Shaping a minibinder against a bacterial A/B barrel domain

The starting design is a helical minibinder of 90 residues, set against a stress responsive A/B barrel domain from bacteria. None of these binders has been made or tested, so the structures and the effects on binding are all computed predictions.

Target: MIKHVVAFRMDKKLSADEKTDAMNKMKSLLEALPPKIDELEAAEVGINFNPTDAAFDVVLTTTHLSKEALGTYAGHPEHLEVLAYIRSVISERIVVDYEVS

Starting design: SREEENRAFVAALARISTAAKKLKSKDDFYEAIDAVEDIVEKFPDEVGEPPYDNFIEKAEEVLAADEFDEKLAKDAKSALLMFLVGTRPV

Predicted structure:
Amino acid sequence: MIKHVVAFRMDKKLSADEKTDAMNKMKSLLEALPPKIDELEAAEVGINFNPTDAAFDVVLTTTHLSKEALGTYAGHPEHLEVLAYIRSVISERIVVDYEVS
Amino acid sequence: SREEENRAFVAALARISTAAKKLKSKDDFYEAIDAVEDIVEKFPDEVGEPPYDNFIEKAEEVLAADEFDEKLAKDAKSALLMFLVGTRPV
């Protein structure tokens, strides 16, 4: 089983209200994906409550049964639509992919 | 514009994803190589090496075999899927 963890920083050009709206929209779009994508077992989005110099704003954790399923998810049309939106509102992302059992 | 660039990037990823679903002949692998080389040329900062190099090396092994080898094709497909992960999905 694979965990795909992505943390995001929001675009600095966004106002405070725009940032809040974008983070909520990111959460809504991403967490709606599992019923649309067979290769995506679960998607959880957390919005950071403790902004520090080291902090990112949003974290996504996805679950996949295999590395092949993760790759199929990455290119899935439903995921690609969400990716286009997210790229328009973030300035930075970091990724950790790891096996669980 | 940023929006136009995002749409072009997503279209390039969709082309690769579509190619990855085929991979049943040497012609399919020529098409997949072309799709990968196109996104690397247009978006070099989005798709670093070596993940792209790994797919290209394995696809060239498929093309070099006398006959279409299904085991080599499965290995190359796995590398193509890992390339998609490395092109900065969410």

The binder touches the target mainly with its first helix, fourth helix and C-terminal tail. On the first helix, R2 forms a salt bridge with target D11, while N6 and F9 meet target R87, which also pairs with the binder's loop residue E46. Binder V10 and L13 rest on target L80, and S17 sits against target G75. The fourth helix covers the target's helical stretch from K67 to G71, and the tail runs past target R93 to tuck V90 among target F8, L83 and I86. Each step tries one or more swaps on the working design, the best so far.

The first step combines N6→W, S17→L and R88→Y, and is predicted to bind worse. Binder Y88 removes a positive charge from beside target R93 and lies against target L83 and R87, which looks attractive. But W6 gives up the hydrogen bond to target R87, and L17 the one to the backbone of target G75. The added nonpolar contact may not make up for those polar links.

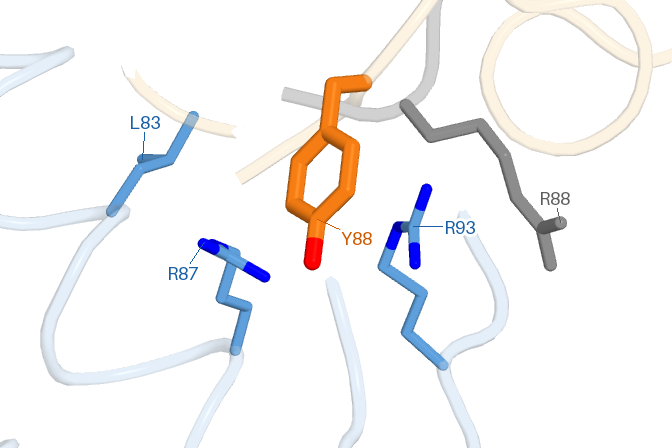
R88→Y near target L83, R87 and R93, with the old side chain in gray, the new one in orange and the target's residues in blue. These views use one predicted model apiece and draw its polar contacts as dashes; only those that persist from model to model count as bonds in the text.

R2→K with L81→I also gives a design predicted to bind worse. Lysine keeps the salt bridge to target D11 but loses the hydrogen bonds to the backbone of target R87 and I90. Arginine's flat guanidinium group can serve several acceptors over a wider span than lysine's single amine. Binder I81, meanwhile, still touches target E68 but no longer G71.

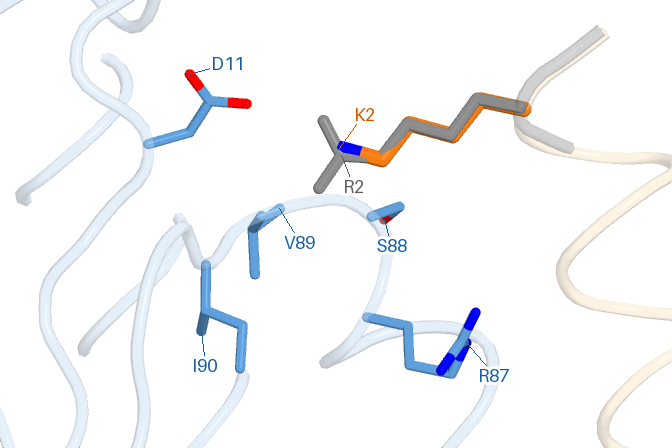
R2→K with target D11, R87, S88 and I90.

The next step makes R2→G, L13→M and L81→I, and the result is predicted to bind worse. With no side chain, binder position 2 loses its hold on the target. M13 rests on target L80 as leucine did, and I81 again misses target G71. The missing arginine is a likely cause, though the swaps are not separated.

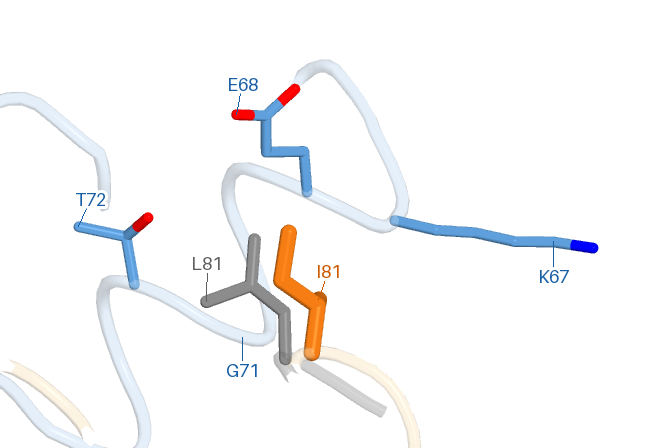
L81→I beside target K67, E68, G71 and T72.

R2→Y, made alone, is predicted to bind worse. Tyrosine still leans on target S88, but both the salt bridge to D11 and the hydrogen bonds to the target backbone disappear. Together with the lysine variant, this suggests that the site rewards arginine's combination of charge and hydrogen bonding.

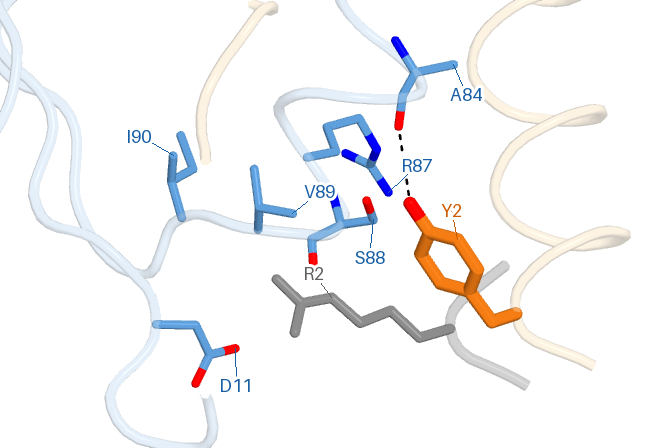
R2→Y with target D11, R87, S88 and I90.

With V10→L, L81→M and P89→L together, the design is expected to bind worse. Binder L10 trades target L80 for L83, M81 keeps the old contacts with target E68 and G71, and L89 adds one with target H79. These modest changes do not clearly explain the result.

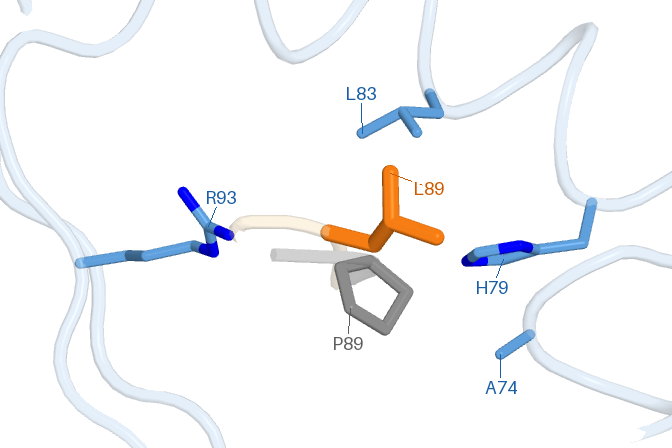
P89→L among target A74, H79, L83 and R93.

The pair F9→I and P89→T is predicted to bind better. The proline lay on target A74, with its backbone hydrogen bonded to target R93. Threonine instead sits against target L83 and R87 and hydrogen bonds to R87, while binder R88 takes over the link to R93. I9 only grazes target R87, and binder V90 slips off target F8 and L83, so threonine looks the likelier source of the gain. Both swaps enter the working design.

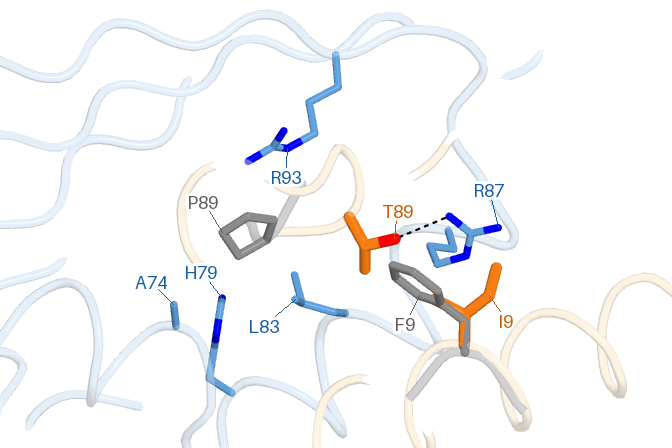
P89→T and F9→I with target A74, H79, L83, R87 and R93.

V10→N and S17→E give a design predicted to bind far worse, with no reliable placement on the target. Binder V10 had covered the nonpolar target residues L80 and A84, and S17 had fitted against the backbone of target G75. An amide on the greasy patch or a carboxylate in the tight spot could each be costly.

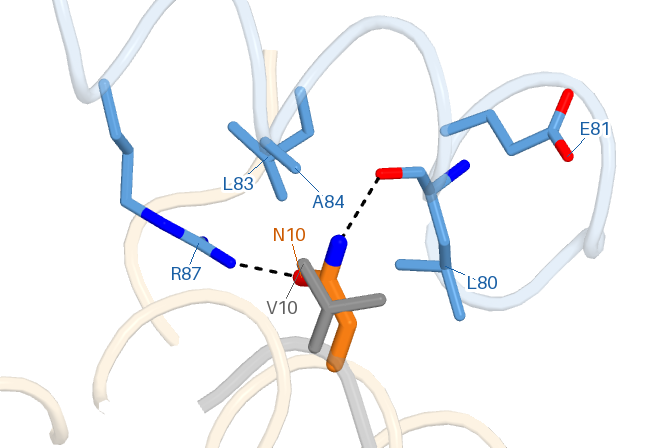
V10→N near target L80, L83, A84 and R87.

Next come K77→N and T89→F, predicted to bind worse. Binder K77 had formed a salt bridge with target E68, which the short, neutral asparagine cannot replace. F89 stays against target L83 and R87 but has no hydroxyl to hydrogen bond with R87. Either loss could contribute.

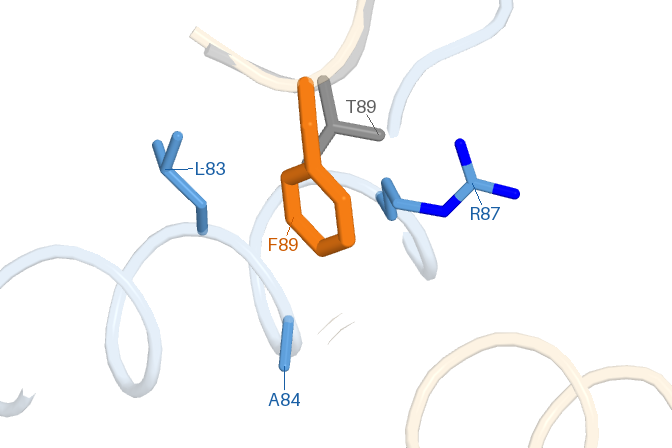
T89→F beside target L83, A84 and R87.

The combination N6→D, M82→E and T89→S is also expected to bind worse. Binder D6 turns a hydrogen bond with target R87 into a salt bridge, and S89 keeps threonine's contacts. E82, however, loses methionine's contact with target K67 and forms no steady salt bridge in return. Putting opposite charges near each other does not guarantee that they pair.

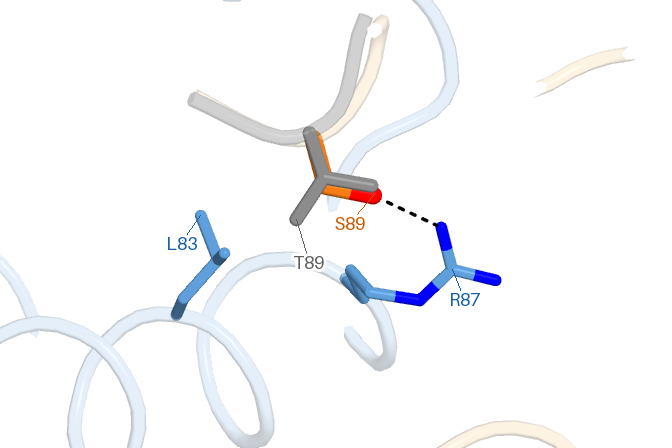
T89→S with target L83 and R87.

S17→V plus T89→Y is predicted to bind far worse, and the complex has no dependable arrangement. Valine cannot make serine's side-chain hydrogen bond to target G75, and tyrosine puts a large ring where threonine met target L83 and R87. Crowding at either site is plausible but unproven.

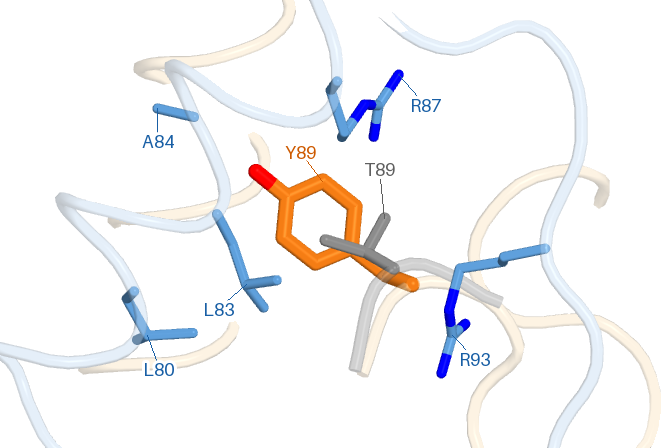
T89→Y near target L80, L83, R87 and R93.

The single swap I9→D is predicted to bind far worse. Aspartate does form a salt bridge with target R87, which isoleucine hardly reached, but binder N6 and T89 both lose their hydrogen bonds to that arginine. The acid may disturb an existing network, and stripping water from a charged group carries a cost of its own.

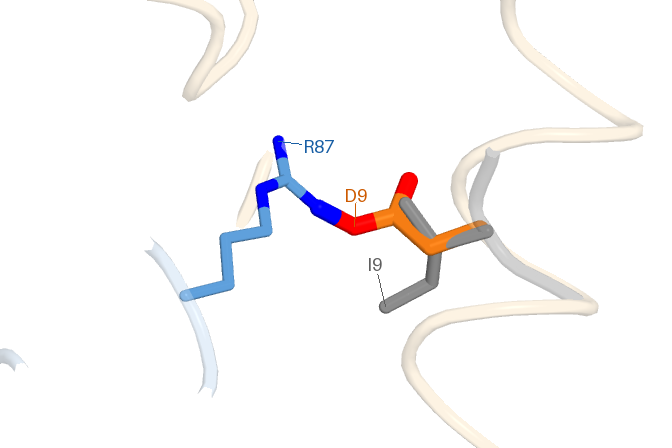
I9→D beside target R87.

L13→K with L84→A yields a design predicted to bind far worse, without a trustworthy position on the target. Lysine brings a charge to where binder L13 covered target L80. Alanine trims a leucine that lightly brushed target G71, A74 and G75. The charge is the more obvious suspect, but either swap might also unsettle the binder's own fold.

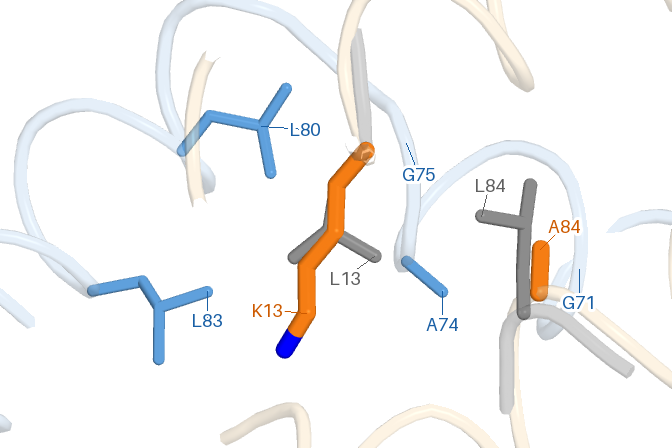
L13→K and L84→A with target G71, A74, G75, L80 and L83.

I9→F, which restores the original residue, is predicted to bind better. The ring lies against target R87 again, and an aromatic face is a good partner for arginine. The tail shifts too: binder V90 returns to target F8, and the T89 backbone hydrogen bonds to target R93, though the salt bridge from binder K77 to target E68 is lost. The swap is kept. The working design now differs from the start only by P89→T, which credits threonine with the earlier gain.

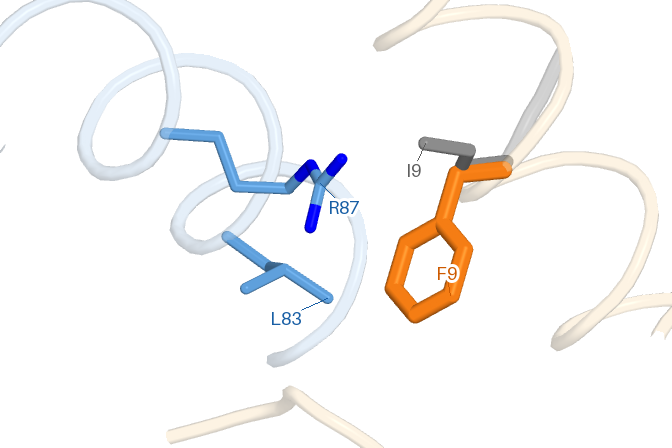
I9→F with target L83 and R87.

With R88→K, the design is predicted to bind about the same. Binder R88 sat near the like charge of target R93, whereas K88 makes a backbone hydrogen bond with target R87. The position stays positive and seems indifferent to which of these side chains it carries. The working design keeps R88.

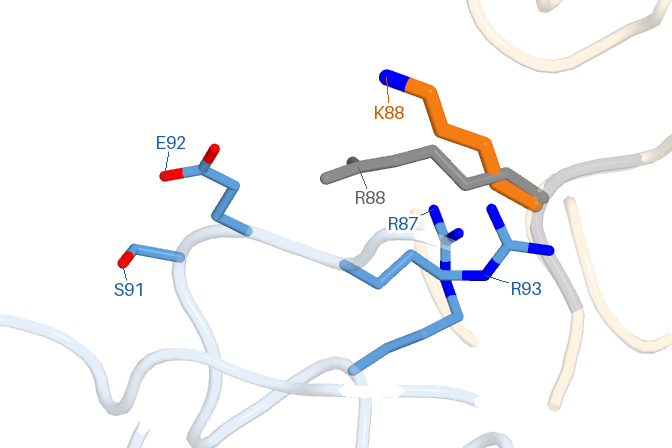
R88→K near target R87, S91, E92 and R93.

P51→E, V85→G and V90→A together are predicted to bind better. Binder position 51 has no steady target contact before or after. G85 gives up valine's firm contact with target L70, while neighboring binder L84 settles onto target G71. A90 leaves target F8, L83 and I86, but keeps its backbone hydrogen bonds to target Y73 and H79 and adds one to H4. Binder T89 also regains target L83. Smaller side chains may let the tail seat more closely, although no swap can be credited alone. All three are carried forward.

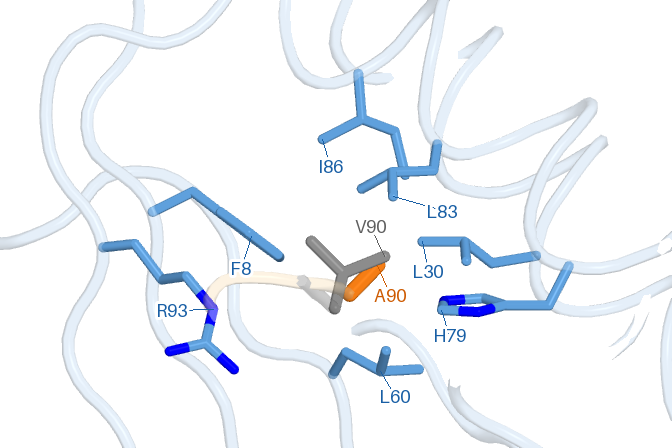
V90→A among target F8, H79, L83, I86 and R93.

R2→Y paired with S17→K is predicted to bind far worse, leaving no credible model of the complex. Tyrosine already proved a poor substitute for the arginine that reaches target D11, and a long, charged lysine now replaces the serine at target G75. Disturbing both ends of the first helix's contact strip may explain the larger drop.

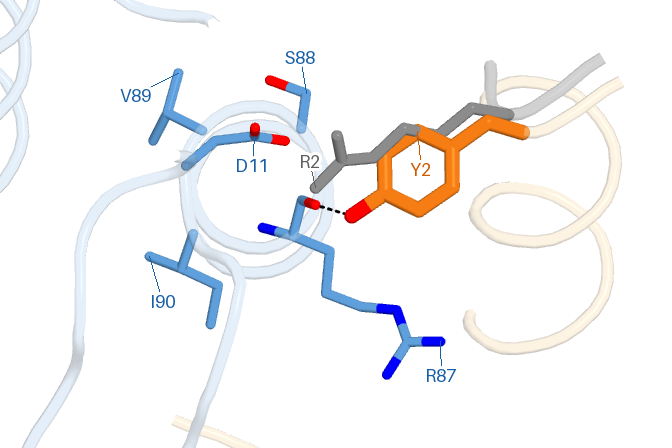
R2→Y with target D11, R87, S88 and I90.

For L13→F and T89→R, the design is expected to bind far worse. Binder F13 keeps target L80 and adds A74. R89, however, loses threonine's contacts with target H79 and L83 and its backbone hydrogen bond to R93, and binder A90 no longer rests on H79. A long, positive side chain near target R93 probably unseats the tail, though F13 may share the blame.

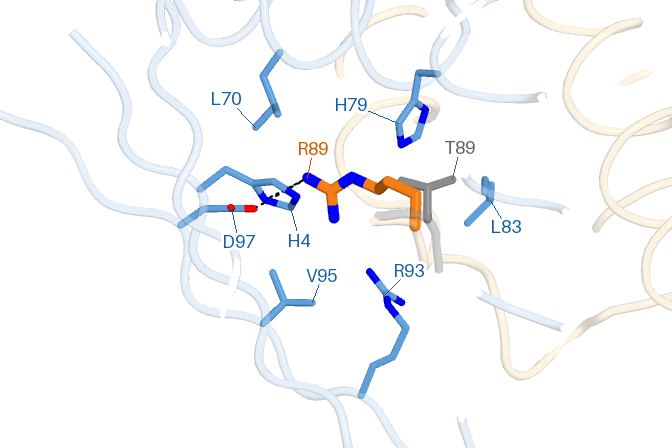
T89→R near target H4, H79, L83 and R93.

T87→Y on its own is predicted to bind far worse. Both the old and new binder side chains only skim target R93, and binder A90 loses its close fit against target H79. So small a change in contacts does not account for the size of the drop, though the ring may alter the tail's shape.

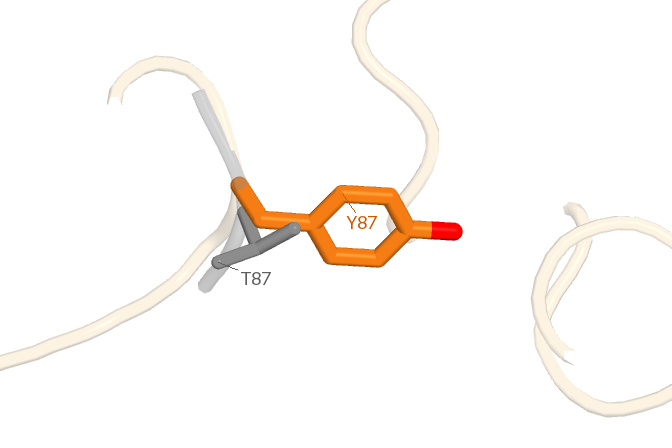
T87→Y, with no target residue close enough to be drawn.

The best design overall carries P51→E, V85→G, P89→T and V90→A. It is predicted to bind far better than the start, and its modelled interface is a confident one.

Final design: SREEENRAFVAALARISTAAKKLKSKDDFYEAIDAVEDIVEKFPDEVGEPEYDNFIEKAEEVLAADEFDEKLAKDAKSALLMFLGGTRTA

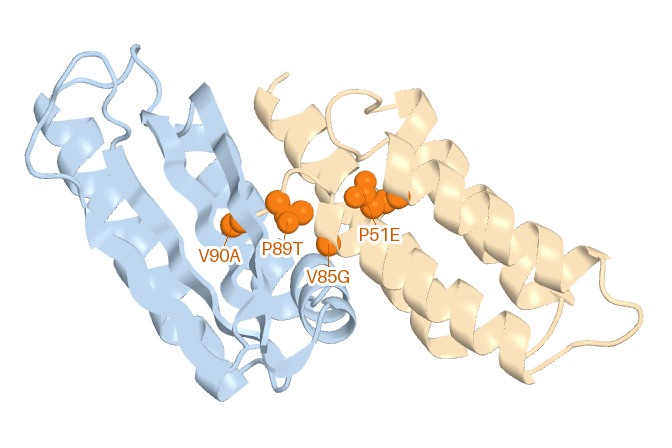
The final complex, with the target in pale blue, the binder in pale orange and the side chains that differ from the start as orange spheres.

For this target, the predictions favor a first helix with arginine at binder position 2, reaching target D11 and the nearby backbone, and an aromatic ring at 9 against target R87. They also favor keeping N6 beside that arginine, nonpolar side chains at 10 and 13 over target L80, and a small hydrogen bond donor at 17 against target G75, although these positions were only changed alongside others. On the fourth helix, the best design retains L81, M82 and L84 along target K67, E68 and G71.

In the tail, the predictions favor threonine at binder position 89 and, as part of one combined change, glycine at 85 and alanine at 90, with the backbone hydrogen bonding to target H4, Y73, H79 and R93. Position 88 accepts arginine or lysine. They argue against aspartate at 9 and tyrosine at 2 or 87 and, less directly, against larger residues at 17 or 89 and polar or charged ones over target L80.